# Minibinder interface on a putative extracellular solute-binding protein

The binder covers a patch of a putative extracellular solute-binding protein made up of one helix, the loops at either end of it, and parts of neighboring helices and a strand. The 64-residue minibinder meets this surface with two helices. All structures and outcomes here come from computational predictions assessed at the interface, not from measurements.

Target sequence: MKKLSLGIMVLALISSQQVLAKNWQEIKQSGELRIGVPGDYAPLAFHDKQGKLIGYDVDMAKSLADNLNLKVNFVMTSWPTLSEDLAADKFDIAMGGVTATPGRAAQFVLSNAVVKNGKIALANCQQSQKFPTLEAIDRKSVKVIVNPGGTNQSFVDANIKQAQIIRTKDNVANLQGVRDKSADIMFTDLIEGDYYQSKEPGVFCVATAEVLPGTGSYKVYMMAKDNKHLLNEVNQWLSGQTKSTLAHKWNISE

Starting binder: MNENMTLEEQAQMILMAFIQSQMNELYKKGNPGEEDYKAYMARLKAFRAALRVELAEALAEEKS

Co-folded model of the target and the binder:
């Protein structure tokens, strides 16, 4: 009896340490779709001046939930913790600027492509002409500002060898550093660069003429690897007209 | 891994996988400080240098 009780307790402790993603049946029973968003990526998912979560992917998430007859529930996450939070079942689907990468595809399932993208350098317009290429940027006198955890960090850490790297807590701080010229450039996605160039004309300029070579990519929605049913529902919904309709609303080139 | 990838593309994929692993480790115990970033970047620099040697050797073998 003592050996059986110890063995049962060990098995129970091992079982209680497993983290299982909600399957499709559990999602339906809950009545809600939990959407993990970092919430710092205009125009995809960001906070307006009143602190309200808005963006193309916010509207897409609401449409997806409606299509599935579920209530939308936005769960805040961060770029550094995004993968761990999804793996720990803190939300059902990550949205709001997720780039398809081989690492993410190996660990999770990724939806069909939502929008095309690539990396650019965003600079203050007063200085942007100095920074047309990665070679021009990667100099000891140049200050590159970067937030943690996403493909912007991995791009900087892979490619910046000479320039000073200023590390911040979030993307809002990056934008402020470029706006006030306390940093020279930030690397980001073309979608975000175009948005801020349009929103704050004369302040933000996309400094590189094109997306940087070899950085062509797609924004996708990311789910637990074994949730193939949710993936199929998401991809079917993406094949409809909502993607294009909302792209027009948000001035996103398809 | 896509079997039609060039050796250069494979090396880039390996580098990005290594960087992601090091980023995950960097944030595991909370907010890293300046010395944590220095150690992290030193590991990336060393790995990138080693990977360039391996790529050069593989490219030379491919020609022979």
């Amino acid at each position: 009896m003592k050996k059986l009780s110890l063995g049962i307790m060990v098995l129970a402790l091992i079982s209680s340490q497993q983290v299982l993603a909600k399957n499709w049946q559990e999602i339906k029973q809950s009545g809600e779709l939990r959407i993990g968003v970092p919430g710092d990526y205009a125009p995809l998912a960001f906070h307006d001046k009143q602190g309200k979560l808005i963006g193309y992917d916010v509207d897409m998430a609401k449409s997806l939930a409606d299509n599935l007859n579920l209530k939308v529930n936005f769960v805040m996450t961060s770029w550094p913790t995004l993968s761990e939070d999804l793996a720990a079942d803190k939300f059902d689907i990550a949205m709001g600027g997720v780039t398809a990468t081989p690492g993410r595809a190996a660990q999770f399932v990724l939806s069909n492509a939502v929008v095309k993208n690539g990396k650019i350098a965003l600079a203050n317009c007063q200085q942007s002409q100095k920074f047309p290429t990665l070679e021009a940027i990667d100099r000891k006198s140049v200050k590159v500002i970067v937030n943690p955890g996403g493909t912007n960090q991995s791009f900087v850490d892979a490619n910046i060898k000479q320039a000073q790297i200023i590390r911040t807590k979030d993307n809002v701080a990056n934008l402020q550093g470029v706006r006030d010229k306390s940093a020279d450039i930030m690397f980001t996605d073309l979608i975000e660069g175009d948005y801020y160039q349009s929103k704050e004309p004369g302040v933000f300029c996309v400094a590189t003429a094109e997306v940087l070579p070899g950085t062509g990519s797609y924004k996708v929605y990311m789910m637990a690897k074994d949730n193939k049913h949710l993936l199929n529902e998401v991809n079917q919904w993406l094949s409809g007209q909502t993607k294009s309709t909302l792209a027009h609303k948000w001035n996103i080139s398809e | 891994m896509n079997e039609n990838m060039t050796l250069e593309e494979q090396a880039q994929m390996i580098l990005m996988a290594f960087i992601q692993s090091q980023m995950n480790e960097l944030y595991k115990k909370g907010n890293p400080g300046e010395e944590d970033y220095k150690a992290y970047m030193a590991r990336l620099k060393a790995f990138r240098a080693a990977l360039r040697v391996e790529l050069a050797e593989a490219l030379a073998e491919e020609k022979s």

Each variant makes one swap in the template, meaning the best design so far.

## Helix 1 and the binder's N-terminus

Of the starting template and the Q20->E variant, the better predicted binder is the variant. Q20, on helix 1, has no steady target contact, whereas E20 hydrogen bonds to target T101 and the backbone of G103, and rests against G103. The carboxylate probably suits the hydrogen bond donors there. E20 enters the template.

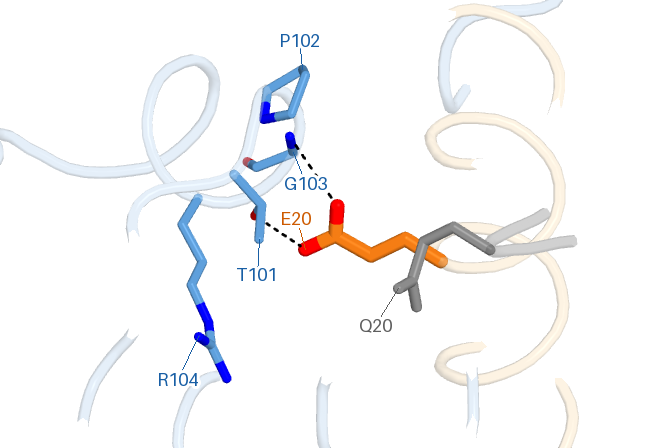
Q20->E near target T101, P102, G103 and R104, with the old side chain gray, the new one orange and target residues blue. Here and below, any dashes link polar atoms that lie close in one sampled model; the description keeps to bonds found in a majority of the models.

With M16->T on helix 1, the modelled complex appears less stable than the template. Methionine lies against target S154, while threonine makes no lasting contact and is probably too short to reach. M16 stays.

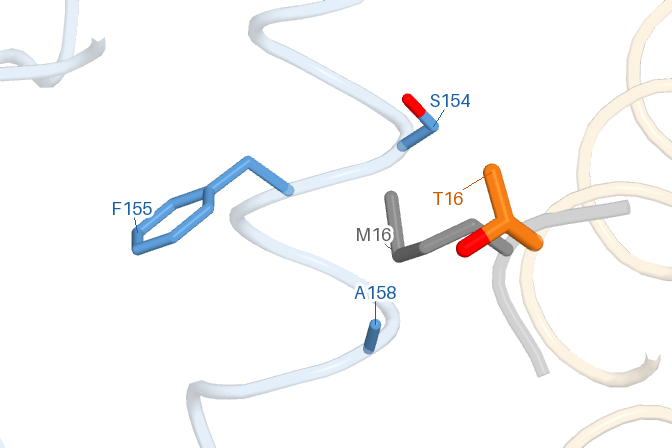
M16->T beside target S154, F155 and A158.

The M5->R variant is predicted to bind more loosely than the template. This position lies in the binder's N-terminal loop, and either side chain only grazes target M1, so the contacts do not explain the loss. M5 is kept.

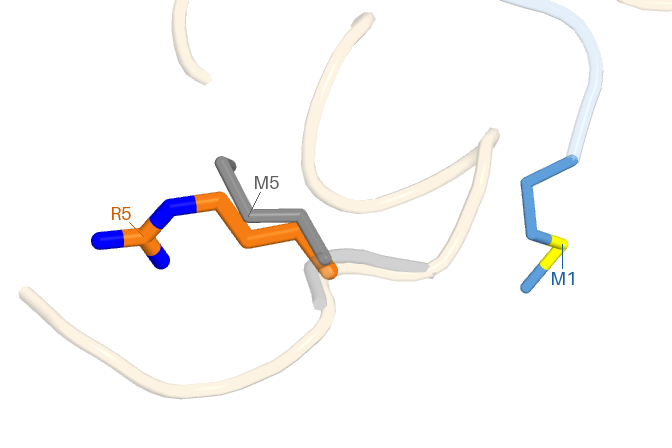
M5->R beside target M1.

## The central target helix and its flanking loops

With R48->P introduced on helix 2, predicted affinity falls sharply. R48 hydrogen bonds to the backbone of target D157 and leans on K161, but the proline variant cannot be placed reliably on the target. Proline cannot donate that bond and may also distort the helix. R48 stays.

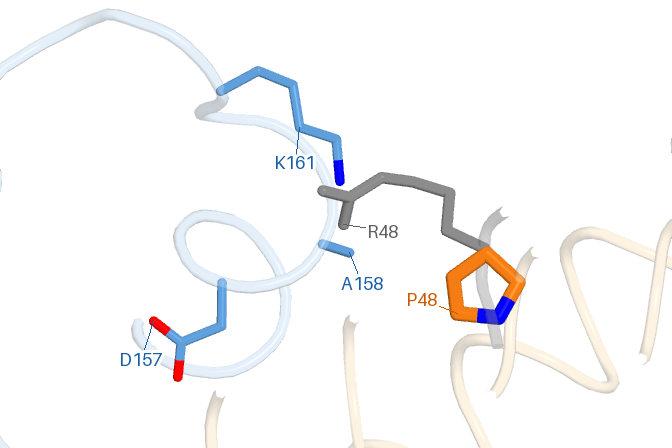
R48->P near target D157, A158 and K161.

For Y27->D on helix 1, computed binding is weaker than the template's. Tyrosine sits against target P80, P148 and Q153 and hydrogen bonds to Q153, whereas aspartate only brushes P148, G149 and Q153. Binder E20 and M23 also lose their packing against target G103 and G150, respectively. A small, charged group seems a poor substitute for a ring beside prolines, and Y27 remains.

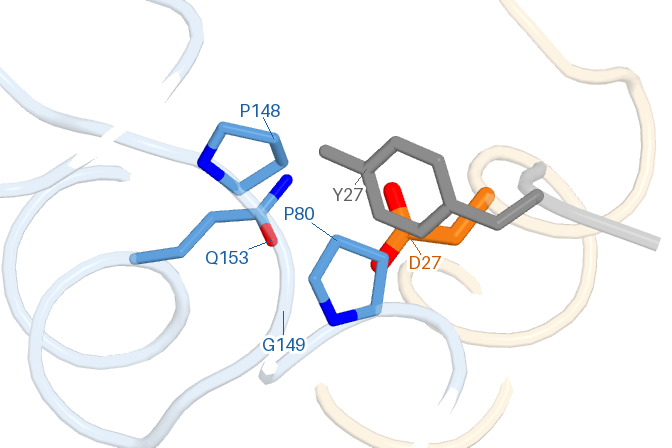
Y27->D among target P80, P148, G149 and Q153.

Between the template and the M23->Y variant, the template is by far the better predicted binder. M23, on helix 1, nestles against target G149, G150, Q153 and S154, while the tyrosine variant yields no dependable binding arrangement. A flexible chain probably fits this close to the target backbone more easily than a rigid ring. M23 is retained.

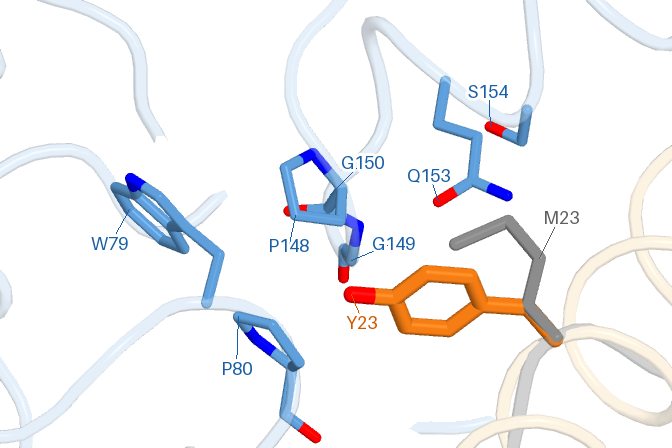
M23->Y laid onto the earlier design's pose, with nearby target residues including G149, G150, Q153 and S154.

## The target's N-terminus

Carrying Q10->D, early in helix 1, the modelled complex looks less stable than the template. Glutamine hydrogen bonds to the backbone of target K2 and touches L4, while aspartate holds no steady contact. Its shorter reach or lack of a donor may be responsible. Q10 stays.

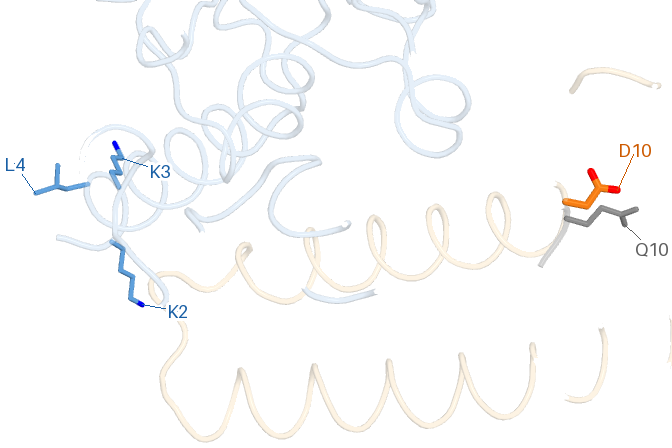
Q10->D beside target K2, K3 and L4.

## Around target D157 and T101

The L44->I variant is expected to bind far more tightly than the template. Both side chains reach from helix 2 to target D157, so the contacts leave the gain unexplained. Isoleucine branches closer to the backbone and may fill the space better. I44 joins E20 in the template.

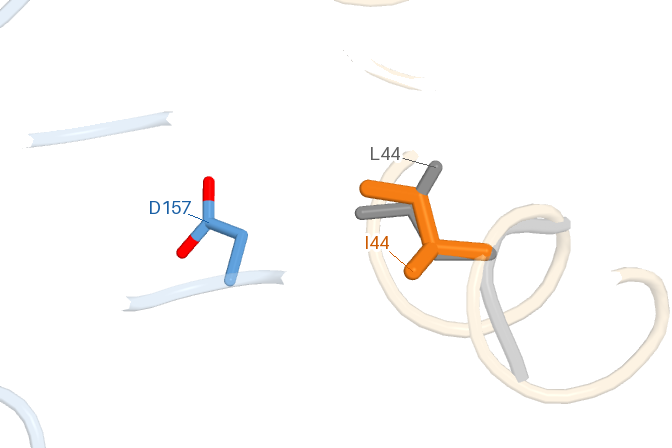
L44->I beside target D157.

With R48->L, predicted affinity drops steeply. In this template, R48 hydrogen bonds to the backbones of target D157 and A158 and lies against K161 despite their like charges. The leucine variant has no trustworthy placement. Since leucine suits helices, the loss points to the missing hydrogen bonds more than to a disturbed fold. R48 is kept.

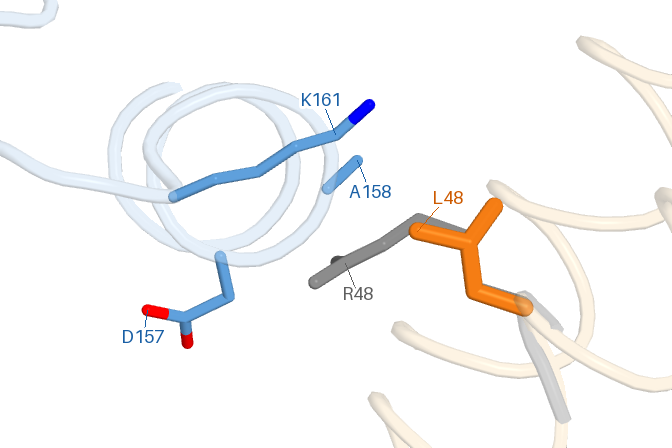
R48->L laid onto the earlier design's pose, near target D157, A158 and K161.

Computed binding of the E20->Y variant is far weaker than the template's. Glutamate's bonds to target T101 and G103 disappear, tyrosine finds no steady partner, and the binder shifts. Binder Y27 also loses contact with target P80, and binder Y40 loses a hydrogen bond to target Q153. The bulky, neutral ring apparently cannot replace the carboxylate, and E20 stays.

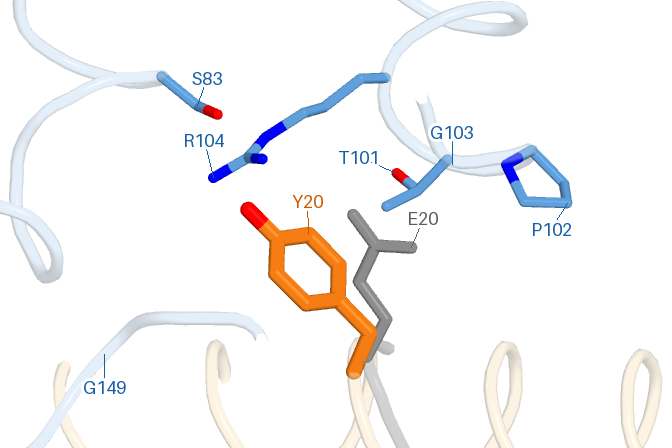
E20->Y with surrounding target residues including T101, P102, G103 and R104.

## Target S154 and the surrounding surface

Of the template and the I19->V variant, the predictions favor the variant. Isoleucine, on helix 1, meets target S154, D157 and A158, and valine keeps S154 and A158. Elsewhere, binder Q12 gains a hydrogen bond to target N159, while binder M16 and E20 gain packing against target F155 and T101, respectively. E20 stops packing against target G103, and binder Y40 loses its bond to target Q153. The smaller side chain may let the helix settle more favorably overall. V19 enters the template.

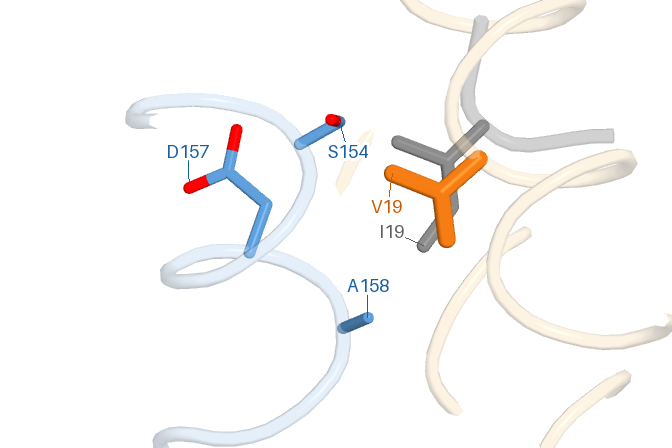
I19->V near target S154, D157 and A158.

With Y37->F on helix 2, the modelled complex appears about as stable as the template. Either ring rests on target R167, which suggests that the hydroxyl adds little. The template keeps Y37.

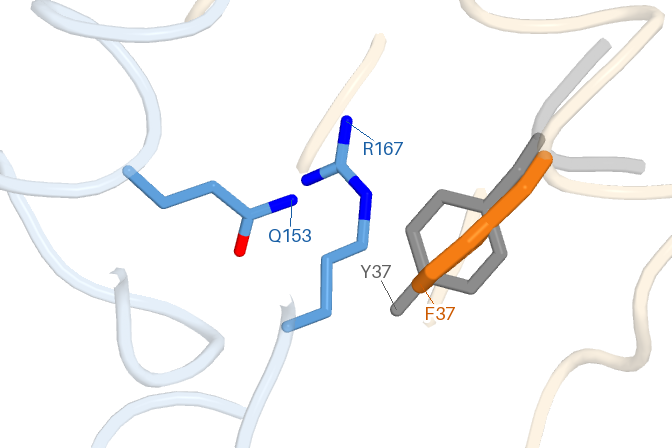
Y37->F near target Q153 and R167.

The E20->H variant is predicted to bind far more loosely than the template. Histidine gives up the bonds to target T101 and G103 and only skims S154, and the binder moves. As with tyrosine, a ring without negative charge seems ill suited to this site. E20 remains.

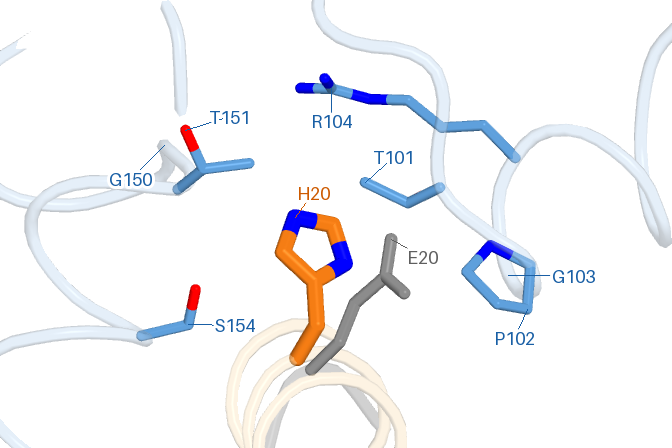
E20->H with surrounding target residues including T101, G103, R104 and S154.

With L26->V introduced on helix 1, predicted affinity falls. Leucine's light touch on target Q153 is lost, as is the packing of binder M23 against target G150. L26 may help position its neighbors, or valine may support the helix less well here. L26 stays.

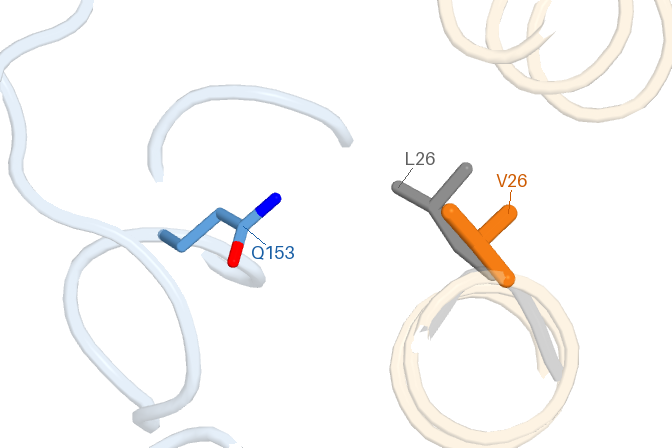
L26->V beside target Q153.

## The edges at target K161 and T101

For R48->W, computed binding is weaker than the template's. Tryptophan only grazes target K161 and makes neither of arginine's bonds to the D157 and A158 backbones. Removing the like-charge pairing apparently does not repay that loss, and R48 is retained.

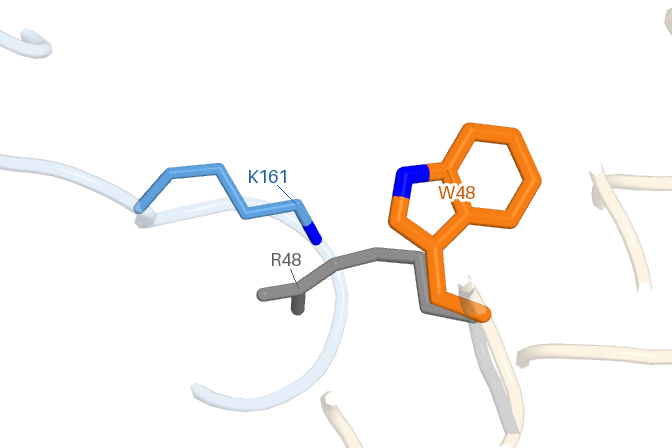
R48->W near target K161, with the old binder laid onto the new pose.

Of the template and the R52->Y variant, neither is clearly the better predicted binder. R52, on helix 2, has no steady target contact. Tyrosine brushes target K161, and binder Q12 gains contact with target G214, but these additions seem to count for little. R52 stays.

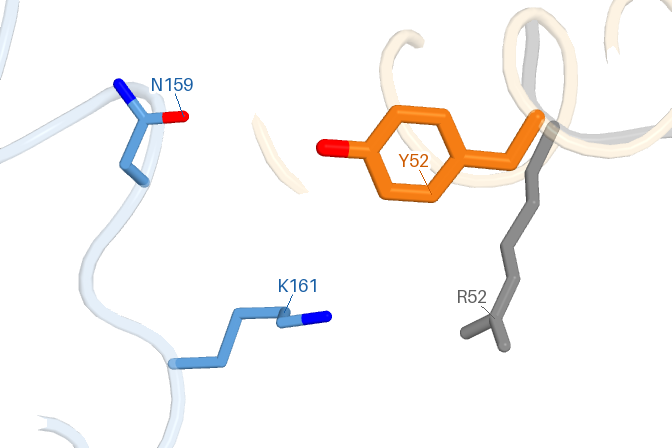
R52->Y near target N159 and K161.

Carrying E20->D, the modelled complex looks about as stable as the template. Aspartate still touches target T101 but hydrogen bonds to S154 instead of T101 and G103. The binder shifts, bringing its E9 against target P213 and G214 and its Q12 against G214, while its M23 leaves target S154. The gains may offset the losses. The template keeps E20.

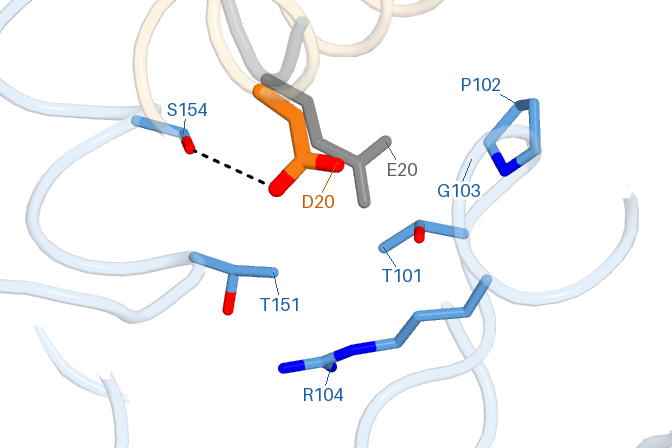
E20->D with surrounding target residues including T101, G103, T151 and S154.

## The whole interface

The best design carries Q20->E, L44->I and I19->V. It ranks far above the start in predicted binding, and its interface is modelled with confidence.

Final binder: MNENMTLEEQAQMILMAFVESQMNELYKKGNPGEEDYKAYMARIKAFRAALRVELAEALAEEKS

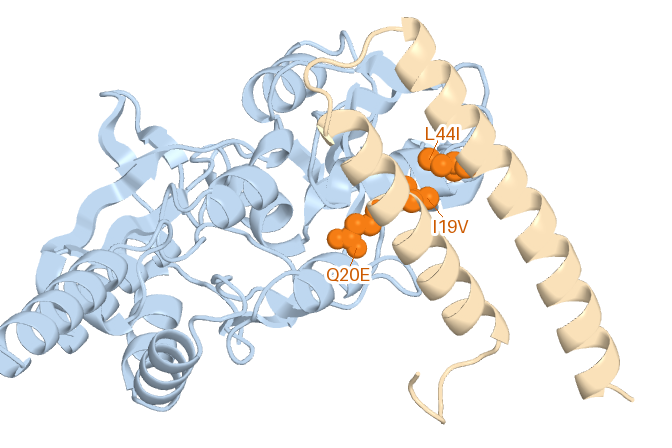
The final complex, with the target pale blue, the binder pale orange and the side chains that differ from the start as orange spheres.

On helix 1, the predictions favor an acidic residue at position 20, either glutamate bonding to target T101 and G103 or aspartate in a shifted pose. Beside it, they favor flexible M16 against target S154 and F155, compact V19 against S154 and A158, and M23 over G149 and G150. The ring of binder Y27 covers target P80 and P148 while its hydroxyl is available for bonding.

On helix 2, they favor branched I44 against target D157, which binder Y40 and M41 also contact, and R48 donating hydrogen bonds to the target backbone at D157 and A158. Binder position 37 accepts tyrosine or phenylalanine, and position 52 accepts arginine or tyrosine.

The predictions most strongly disfavor tyrosine or histidine at binder position 20, tyrosine at 23, and proline or leucine at 48. They also weigh against tryptophan at 48, arginine at 5, and the shorter side chains tried at 10, 16, 26 and 27.